# Designing a minibinder against a Sodalis zinc ribbon-containing protein

The target is a zinc ribbon-containing protein from Sodalis.

Target sequence: MDNVAQHYHQLLTSLTQRLEQGERDIDALEADARRSLLASGDLTPLEVENVTRAVRRDLEEFARSYDESREQDDESVFLRVIKESLWQRLADITDRTQLEWKEVFKDVSHQGVYHSGEVVGLGNLVCERCHHTLAFYTPETLPLCPDCSFDEFHRQPFR

Starting binder sequence: SNMTYAEMARRMIRETQELLRRLLERANEEERRAYEDALDRLRRIEEMLDRGEISEASAFLIMFFLSILKWELEQIERQ

Co-folded model of the target and the binder:
């Protein structure tokens, strides 16, 4: 988990920097990241797949949240902290460069189905069978549903 | 029974504040100012959450900011 979390954050940092530099082809960025993580030898191929997918899906959710937050004129979106977080930096980049998330993701509203064994960075995941909710505050591996052992979840939508 | 993102953000704020207070115990003067500023900003966010002034979308963004900040502070604490 710590090794996976470290690579999750390293990948997010790398993607943020490349988006700042003007890159917009997320599929190419993901492919480069996958090759780099495999070459490092620190993660199994399955762990590499889980980390890259998790970062991409969390970035998609960030993009959706950012667009919705902007419509609500909420000043708390861009809070400053001791060391600027990567997500705060990404928000600043979005504003400064006029980044259009639809240039990066064709459908930023898509959340998809999550499977046990995948990494989840943040948010609430709801079991597809029994609707038990798992809350994630840090990058972690998604377990089987503790209530019914089903292995499929969806991310809880905004209201 | 499902926690809202505002409730989750509040929990992350409290955890981040606890971590900042621990770091303050060993901070030099410059670090102390940065940590105290962060604690003040987190308190202001917490007050907005308490008053219901933050949408669920914005609360989720706050969670993203805090997830990275908390992880970075944990790395500093390990040093």
């Amino acid at each position: 988990m710590d090794n996976v979390a470290q690579h999750y954050h390293q990948l997010l940092t790398s993607l943020t920097q490349r988006l700042e530099q003007g890159e917009r082809d997320i599929d190419a960025l993901e492919a480069d990241a996958r090759r780099s993580l495999l070459a490092s030898g620190d993660l199994t191929p399955l762990e590499v797949e889980n980390v890259t997918r998790a970062v991409r899906r969390d970035l998609e959710e960030f993009a959706r949240s950012y667009d919705e937050s902007r419509e609500q004129d909420d000043e708390s979106v861009f809070l400053r902290v001791i060391k600027e977080s990567l997500w705060q930096r990404l928000a600043d980049i979005t504003d400064r460069t006029q980044l259009e998330w639809k240039e990066v993701f064709k459908d930023v509203s898509h959340q998809g189905v999550y499977h046990s064994g995948e990494v989840v960075g943040l948010g609430n995941l709801v079991c597809e069978r029994c609707h038990h909710t798992l809350a994630f505050y840090t990058p972690e591996t998604l377990p089987l549903c503790p209530d019914c052992s089903f292995d499929e979840f969806h991310r809880q939508p905004f209201r | 029974s499902n926690m809202t993102y505002a409730e989750m953000a509040r929990r992350m704020i409290r955890e981040t504040q606890e971590l900042l207070r621990r770091l303050l115990e060993r901070a030099n003067e410059e670090e102390r100012r940065a940590y105290e500023d962060a604690l003040d900003r987190l308190r202001r966010i917490e007050e907005m959450l308490d008053r219901g002034e933050i949408s669920e979308a914005s609360a989720f963004l706050i969670m993203f900011f805090l997830s990275i900040l908390k992880w970075e502070l944990e790395q500093i604490e390990r040093q």

Every structure and binding effect here is computed, and however believable, none has been measured.

## 1. I54R/L69S

What happens when the starting binder receives I54R, in the loop before helix 3, and L69S, within that helix?

Prediction: The pair is expected to hurt badly. I54 only grazes the target's D74, and L69 its S85, yet the variant cannot be placed reliably on the target. Such faint contacts do not explain the loss, and the starting design remains the baseline.

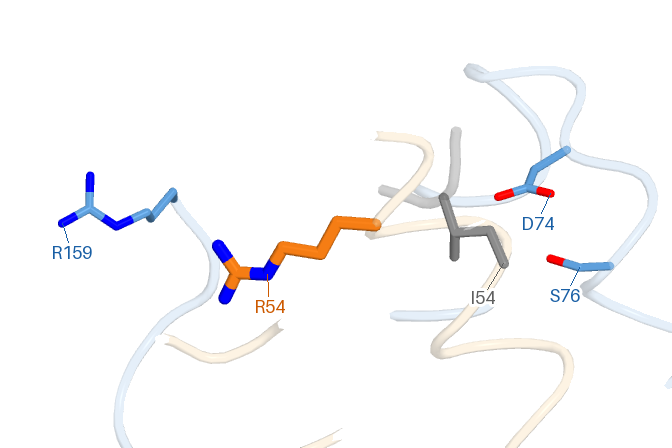
I54R is laid onto the earlier pose near target D74, S76 and R159, with the old side chain gray, the new one orange and target residues blue. Each close-up shows one of several predicted models, with close polar atoms joined by dashes; the text follows the consensus of the predictions, so the two can differ.

## 2. R41F

How does the binder fare with R41F in helix 2?

Prediction: Predicted binding is reduced. R41 donates a hydrogen bond to the backbone of target R80, which a phenylalanine side chain cannot do, and the variant's pose is uncertain. A large hydrophobic ring may be a poor match for this polar spot.

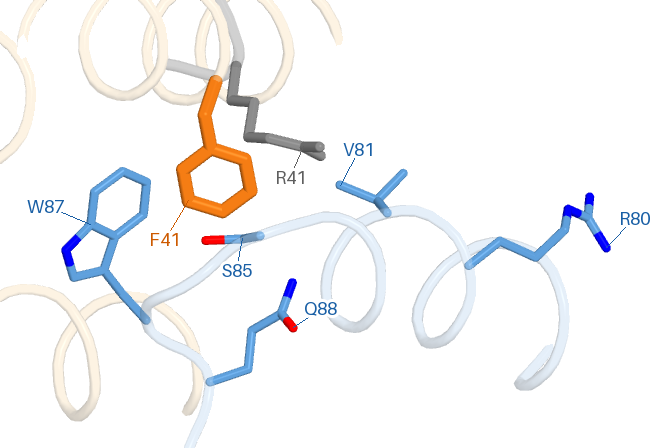
R41F is shown with target R80, V81, S85, W87 and Q88.

## 3. A57D/L73V

What follows from A57D/L73V, at opposite ends of helix 3?

Prediction: These replacements are predicted to be severely damaging, and no dependable pose emerges. The small A57 nestles against target S65, E68 and S69, while L73 has no lasting contact. Aspartate could be repelled by E68, though valine's weaker preference for helices might also contribute.

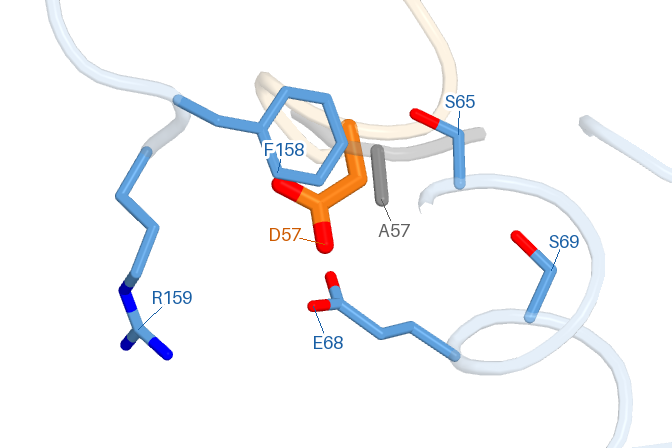
A57D is shown with target S65, E68, S69 and F158.

## 4. A57E/I68L

What does A57E/I68L do in the same helix?

Prediction: Predicted binding is reduced, again without a trustworthy pose. Glutamate puts a negative charge where A57 meets target E68. Leucine reshapes the side chain that lay against target H9, L12, S85, L86 and W87. Either could be responsible.

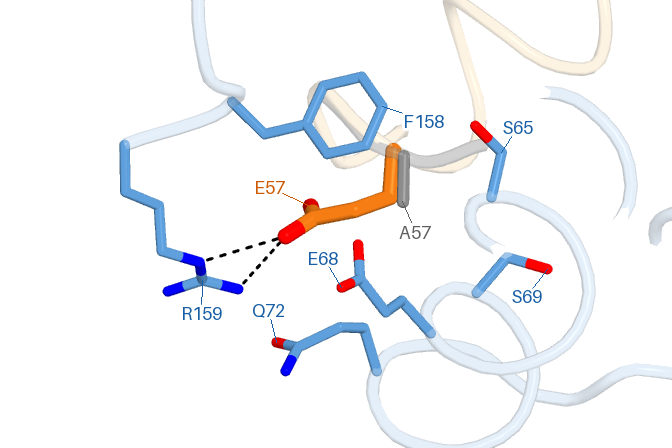
A57E is shown with target S65, E68, S69 and Q72.

## 5. S67N

What is the effect of S67N, midway along helix 3?

Prediction: Predicted binding is greatly improved. Asparagine rests against target L122, just as serine did. Elsewhere, binder E56 reaches target F158 and binder L69 reaches target W87, although binder R51 comes near the like-charged target R80. The larger amide may help seat the helix, but its own contact does not explain the gain. This variant becomes the baseline.

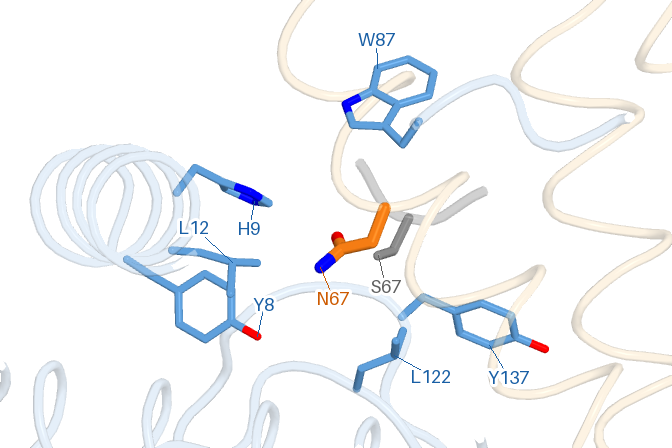
S67N is shown with target Y8, H9, L12, W87, L122 and Y137.

## 6. I62Y/M63Q

How does the new baseline respond to I62Y/M63Q, neighbors in helix 3?

Prediction: Predicted binding is sharply reduced, and the pose is unresolved. I62 lies against target V81 and M63 against target L122, both hydrophobic pairings. Tyrosine adds bulk and glutamine adds polarity, so crowding, poorer hydrophobic contact or both may be involved.

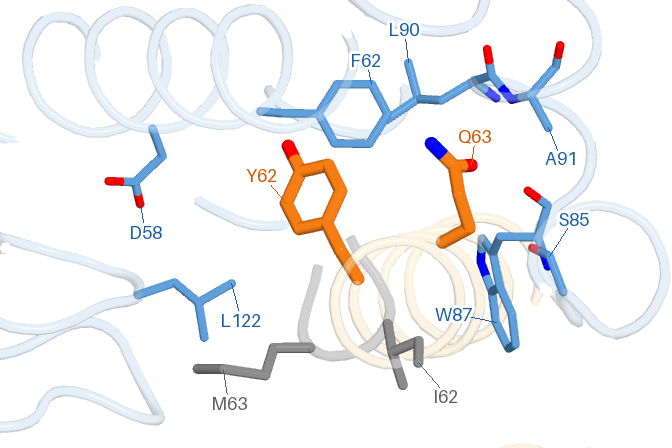
I62Y/M63Q is laid onto the earlier pose near target F62, W87, L90 and L122.

## 7. L61V/L69Y

What comes of L61V/L69Y, also in helix 3?

Prediction: The combination is expected to help. Valine keeps leucine's contacts with target F62, S65 and Y66. At binder position 69, tyrosine retains target L86 but gives up W87, while binder F65 gains target A91. The hydrophobic face may fit more closely, though neither replacement can be credited alone. Both join S67N in the baseline.

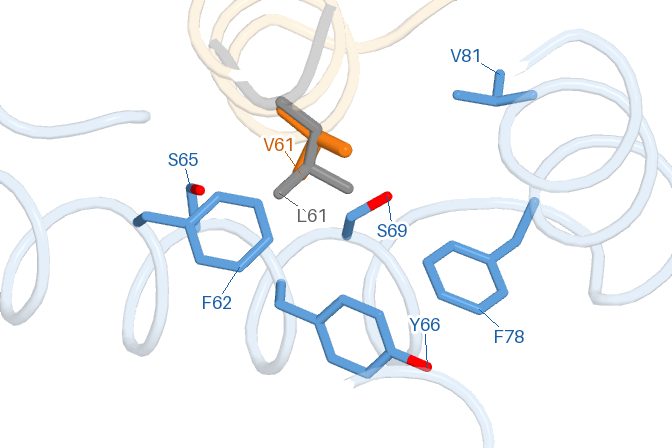
L61V is shown with target F62, S65, Y66 and V81.

## 8. I54L/A57D

How does I54L/A57D, around the start of helix 3, compare with this baseline?

Prediction: It is predicted to be damaging. Binder residue 54 shifts from target V81 to F78. D57 forms a salt bridge with target R64 and a hydrogen bond to S65, but sits near the negative E68 and loses alanine's contacts with S69 and F158. New polar bonds may not repay repulsion and lost fit. All the variants with an acid at 57 fare poorly, though each carries another replacement.

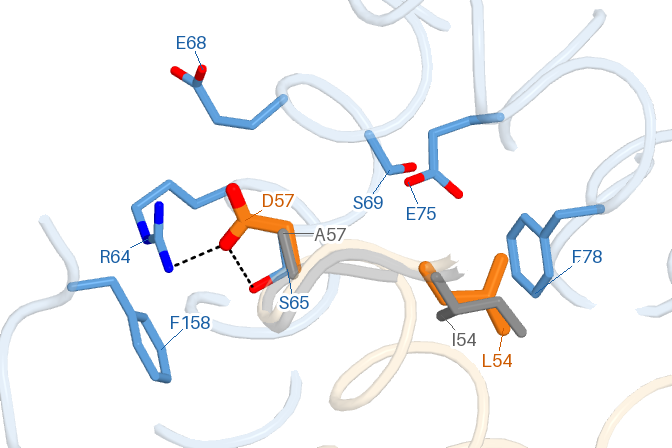
I54L/A57D is shown with target R64, S65, E68, F78 and F158.

## 9. Q17R

What does Q17R in helix 1 change?

Prediction: Predicted binding is essentially unchanged. Neither side chain has a persistent contact with the target, which probably explains why the added charge matters little. Binder S55 loses touch with target Q72, and the baseline keeps Q17.

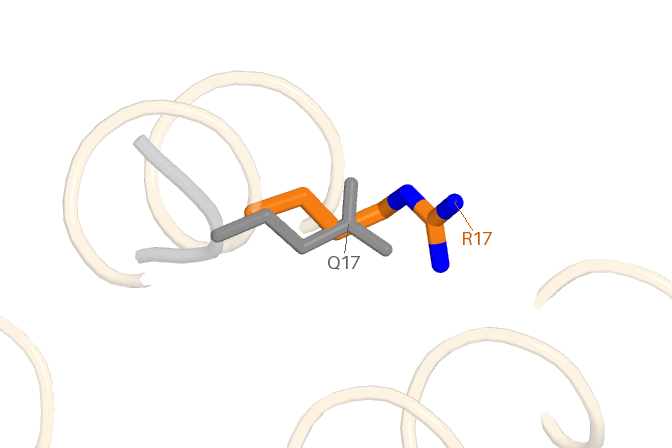
Q17R is shown with no target residue close enough to be drawn.

## 10. Y5F

What is the result of Y5F, near the start of helix 1?

Prediction: This replacement is expected to hurt greatly. Y5 lies against target G123, N124 and F158 and hydrogen bonds to the N124 backbone. Phenylalanine, lacking the hydroxyl, keeps only F158. Binder M12 and M63 also lose target L122, suggesting that the hydroxyl positions more than its own ring.

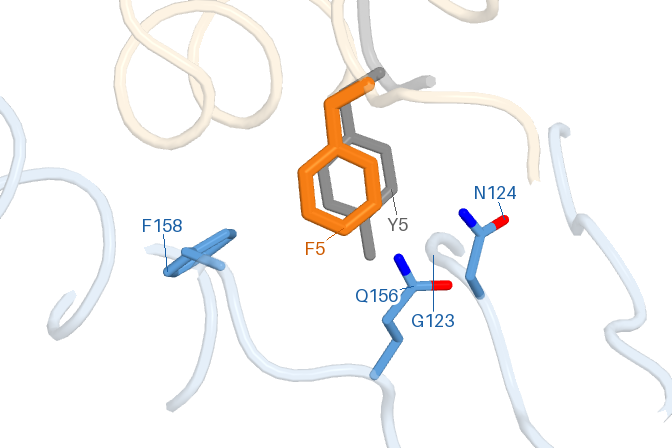
Y5F is shown with target G123, N124, Q156 and F158.

## 11. R41E/I68L

What happens with R41E in helix 2 and I68L in helix 3?

Prediction: Predicted binding is reduced. In this baseline, R41 hydrogen bonds to the backbone of target K83 and touches L86. Glutamate touches S85 and L86 without that bond. Leucine at 68 keeps target L12 but loses W87, and binder R44 loses its salt bridge to target E84. The cost could arise on either helix.

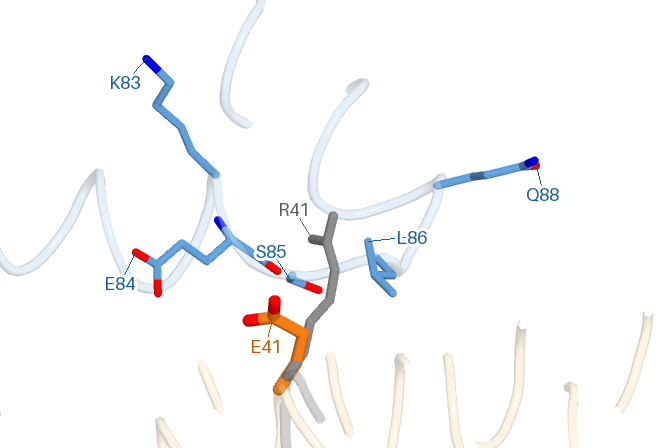
R41E is shown with target K83, E84, S85 and L86.

## 12. R41E/K70R

What if R41E is paired with K70R in helix 3?

Prediction: This pair is predicted to be tolerated, with no clear gain, so the baseline stays. E41 touches only target S85, and helix 2 loses contacts with target R80, E84 and L86. R70 hydrogen bonds to the backbone of target Y137, whereas lysine had no stable partner. Either that bond compensates, or R41E costs little and I68L was the previous variant's main problem.

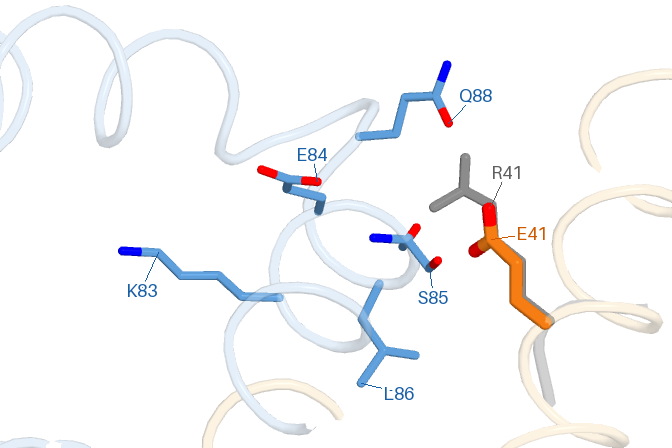
R41E is shown with target K83, E84, S85, L86 and Q88.

## 13. L66K

How does L66K in helix 3 affect the design?

Prediction: It is predicted to be highly damaging, leaving no credible pose. L66 merely brushes target L86, too little to account for the result. Lysine may bring charge into hydrophobic surroundings or disturb the binder's own core.

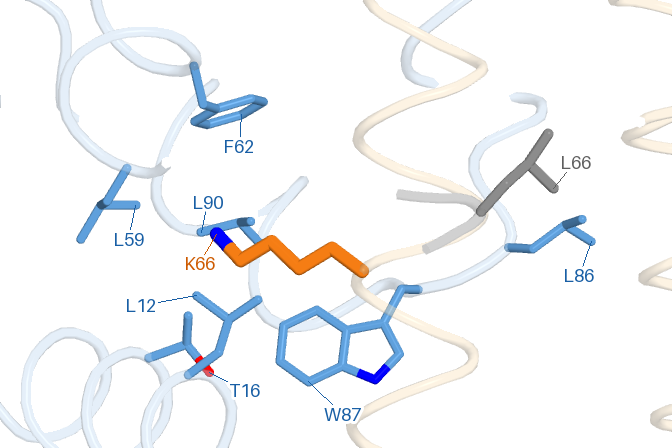
L66K is laid onto the earlier pose near target L12, F62, L86, W87 and L90.

## 14. R41H/I68G

What do R41H and I68G do together in helices 2 and 3?

Prediction: Predicted binding is greatly reduced. Histidine loses arginine's contacts with target K83 and L86 and only skims V81. Glycine trades isoleucine's hold on target L12 and W87 for faint contact with H9 and W87. Glycine also tends to destabilize helices, but its share of the loss is unknown.

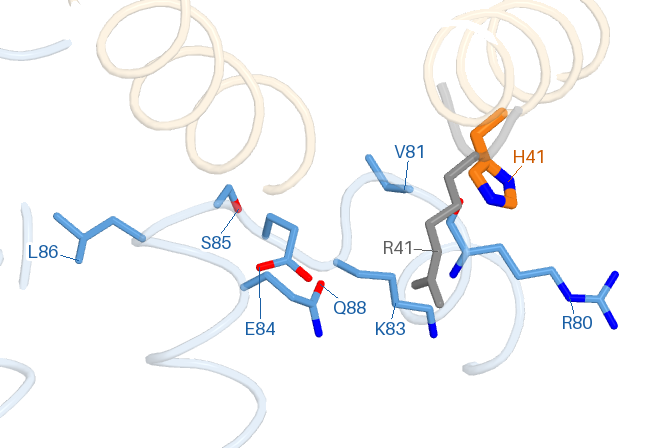
R41H is shown with target V81, K83, E84 and L86.

## 15. E72I

What is the consequence of E72I, late in helix 3?

Prediction: The replacement is expected to hurt severely. E72 lies against target W87 and hydrogen bonds to it, whereas isoleucine makes no sustained contact. Binder W71 also shifts from target Q6 to Q10. A hydrogen bond acceptor seems to serve this tryptophan better than a hydrophobic neighbor does.

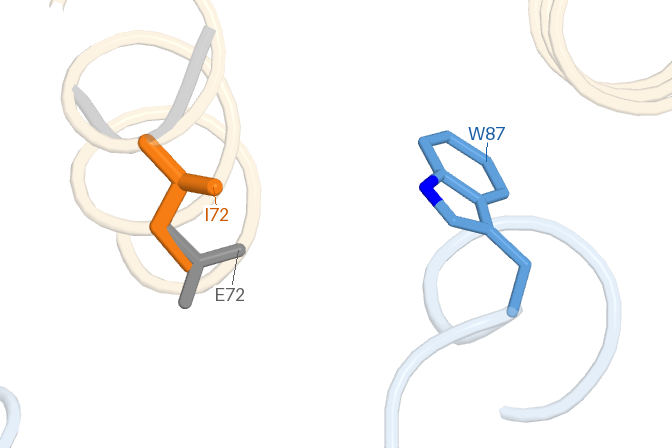
E72I is shown with target W87.

## 16. R11L/M48K

How does the binder fare with R11L in helix 1 and M48K in helix 2?

Prediction: The pair is predicted to be damaging. R11 rests against target Y137, which the shorter leucine scarcely reaches. M48 lies along target R80, while lysine meets V81 instead, perhaps deflected by R80's positive charge. The two effects cannot be separated.

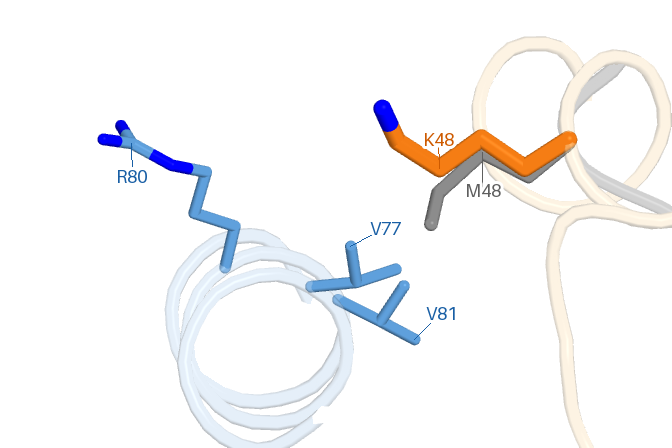
M48K is shown with target V77, R80 and V81.

## 17. F64R/F65T

What follows from F64R/F65T in the middle of helix 3?

Prediction: Predicted binding is drastically reduced, and the binder finds no convincing position. F64 sits among target L12, D58, L59, F62, L90 and L122, and F65 meets target F62, S85, L90 and A91. Exchanging these rings for a charge and a small polar group probably dismantles the interface's hydrophobic center.

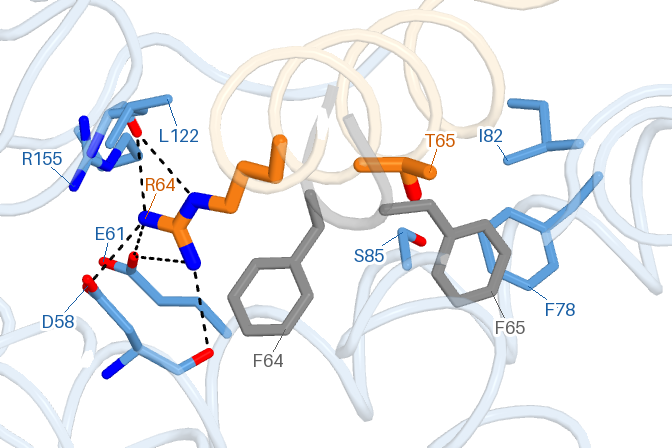
F64R/F65T is shown with target D58, E61, F78, S85 and L122.

## 18. I68A

What does I68A do on its own in helix 3?

Prediction: Predicted binding is about unchanged, and the baseline keeps isoleucine. Alanine loses target L12 but retains W87, while binder A38 gains target L86. Bulk therefore seems dispensable here. The leucine and glycine variants, which weakened or lost the W87 contact, fared worse, although they also carried other replacements.

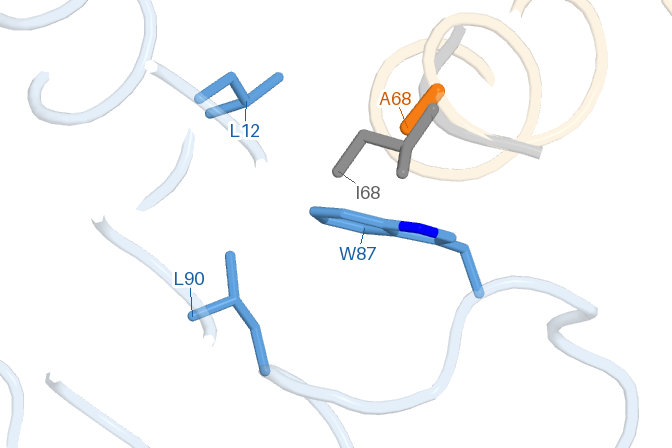
I68A is shown with target L12, W87 and L90.

## What this target wants from a binder

The best design is L61V/S67N/L69Y, with a confidently modelled interface and greatly improved predicted binding over the start.

Final binder sequence: SNMTYAEMARRMIRETQELLRRLLERANEEERRAYEDALDRLRRIEEMLDRGEISEASAFVIMFFLNIYKWELEQIERQ

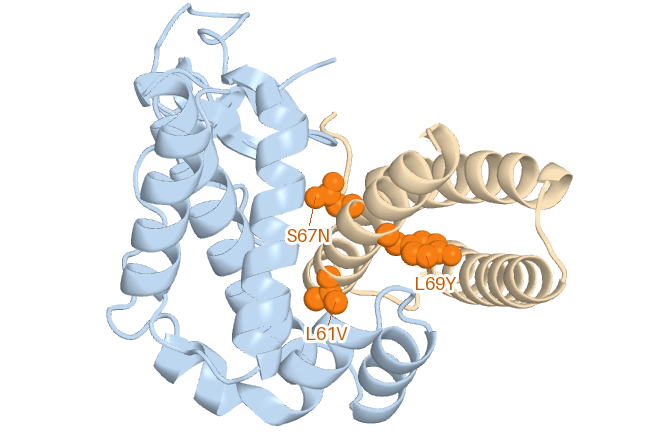
The final complex shows the target in pale blue, the binder in pale orange and the side chains that differ from the start as orange spheres.

The predictions favor a hydrophobic face on binder helix 3, centered on F64 and F65 against the target surface around F62, L90 and L122. Binder F60, I62 and M63 extend this face, and L66 appears important despite little direct contact. Asparagine is favored over serine at 67, and V61 and Y69 are favored as a pair. Position 68 accepts isoleucine or alanine, both of which reach target W87.

Around this center, the predictions favor specific hydrogen bonds: binder Y5 to the backbone of target N124, and binder E72 to target W87. Small, uncharged alanine appears to suit binder position 57, beside target E68. Binder R11 and M48 seem worth retaining for their contacts with target Y137 and R80. Arginine is a reasonable choice at binder position 41, although glutamate is tolerated alongside K70R.

The predictions argue against removing the Y5 hydroxyl, making position 72 hydrophobic, or placing phenylalanine at 41 or lysine at 66. On evidence from paired replacements, they also discourage acids at 57, leucine or glycine at 68, and polar or charged residues in place of M63, F64 and F65.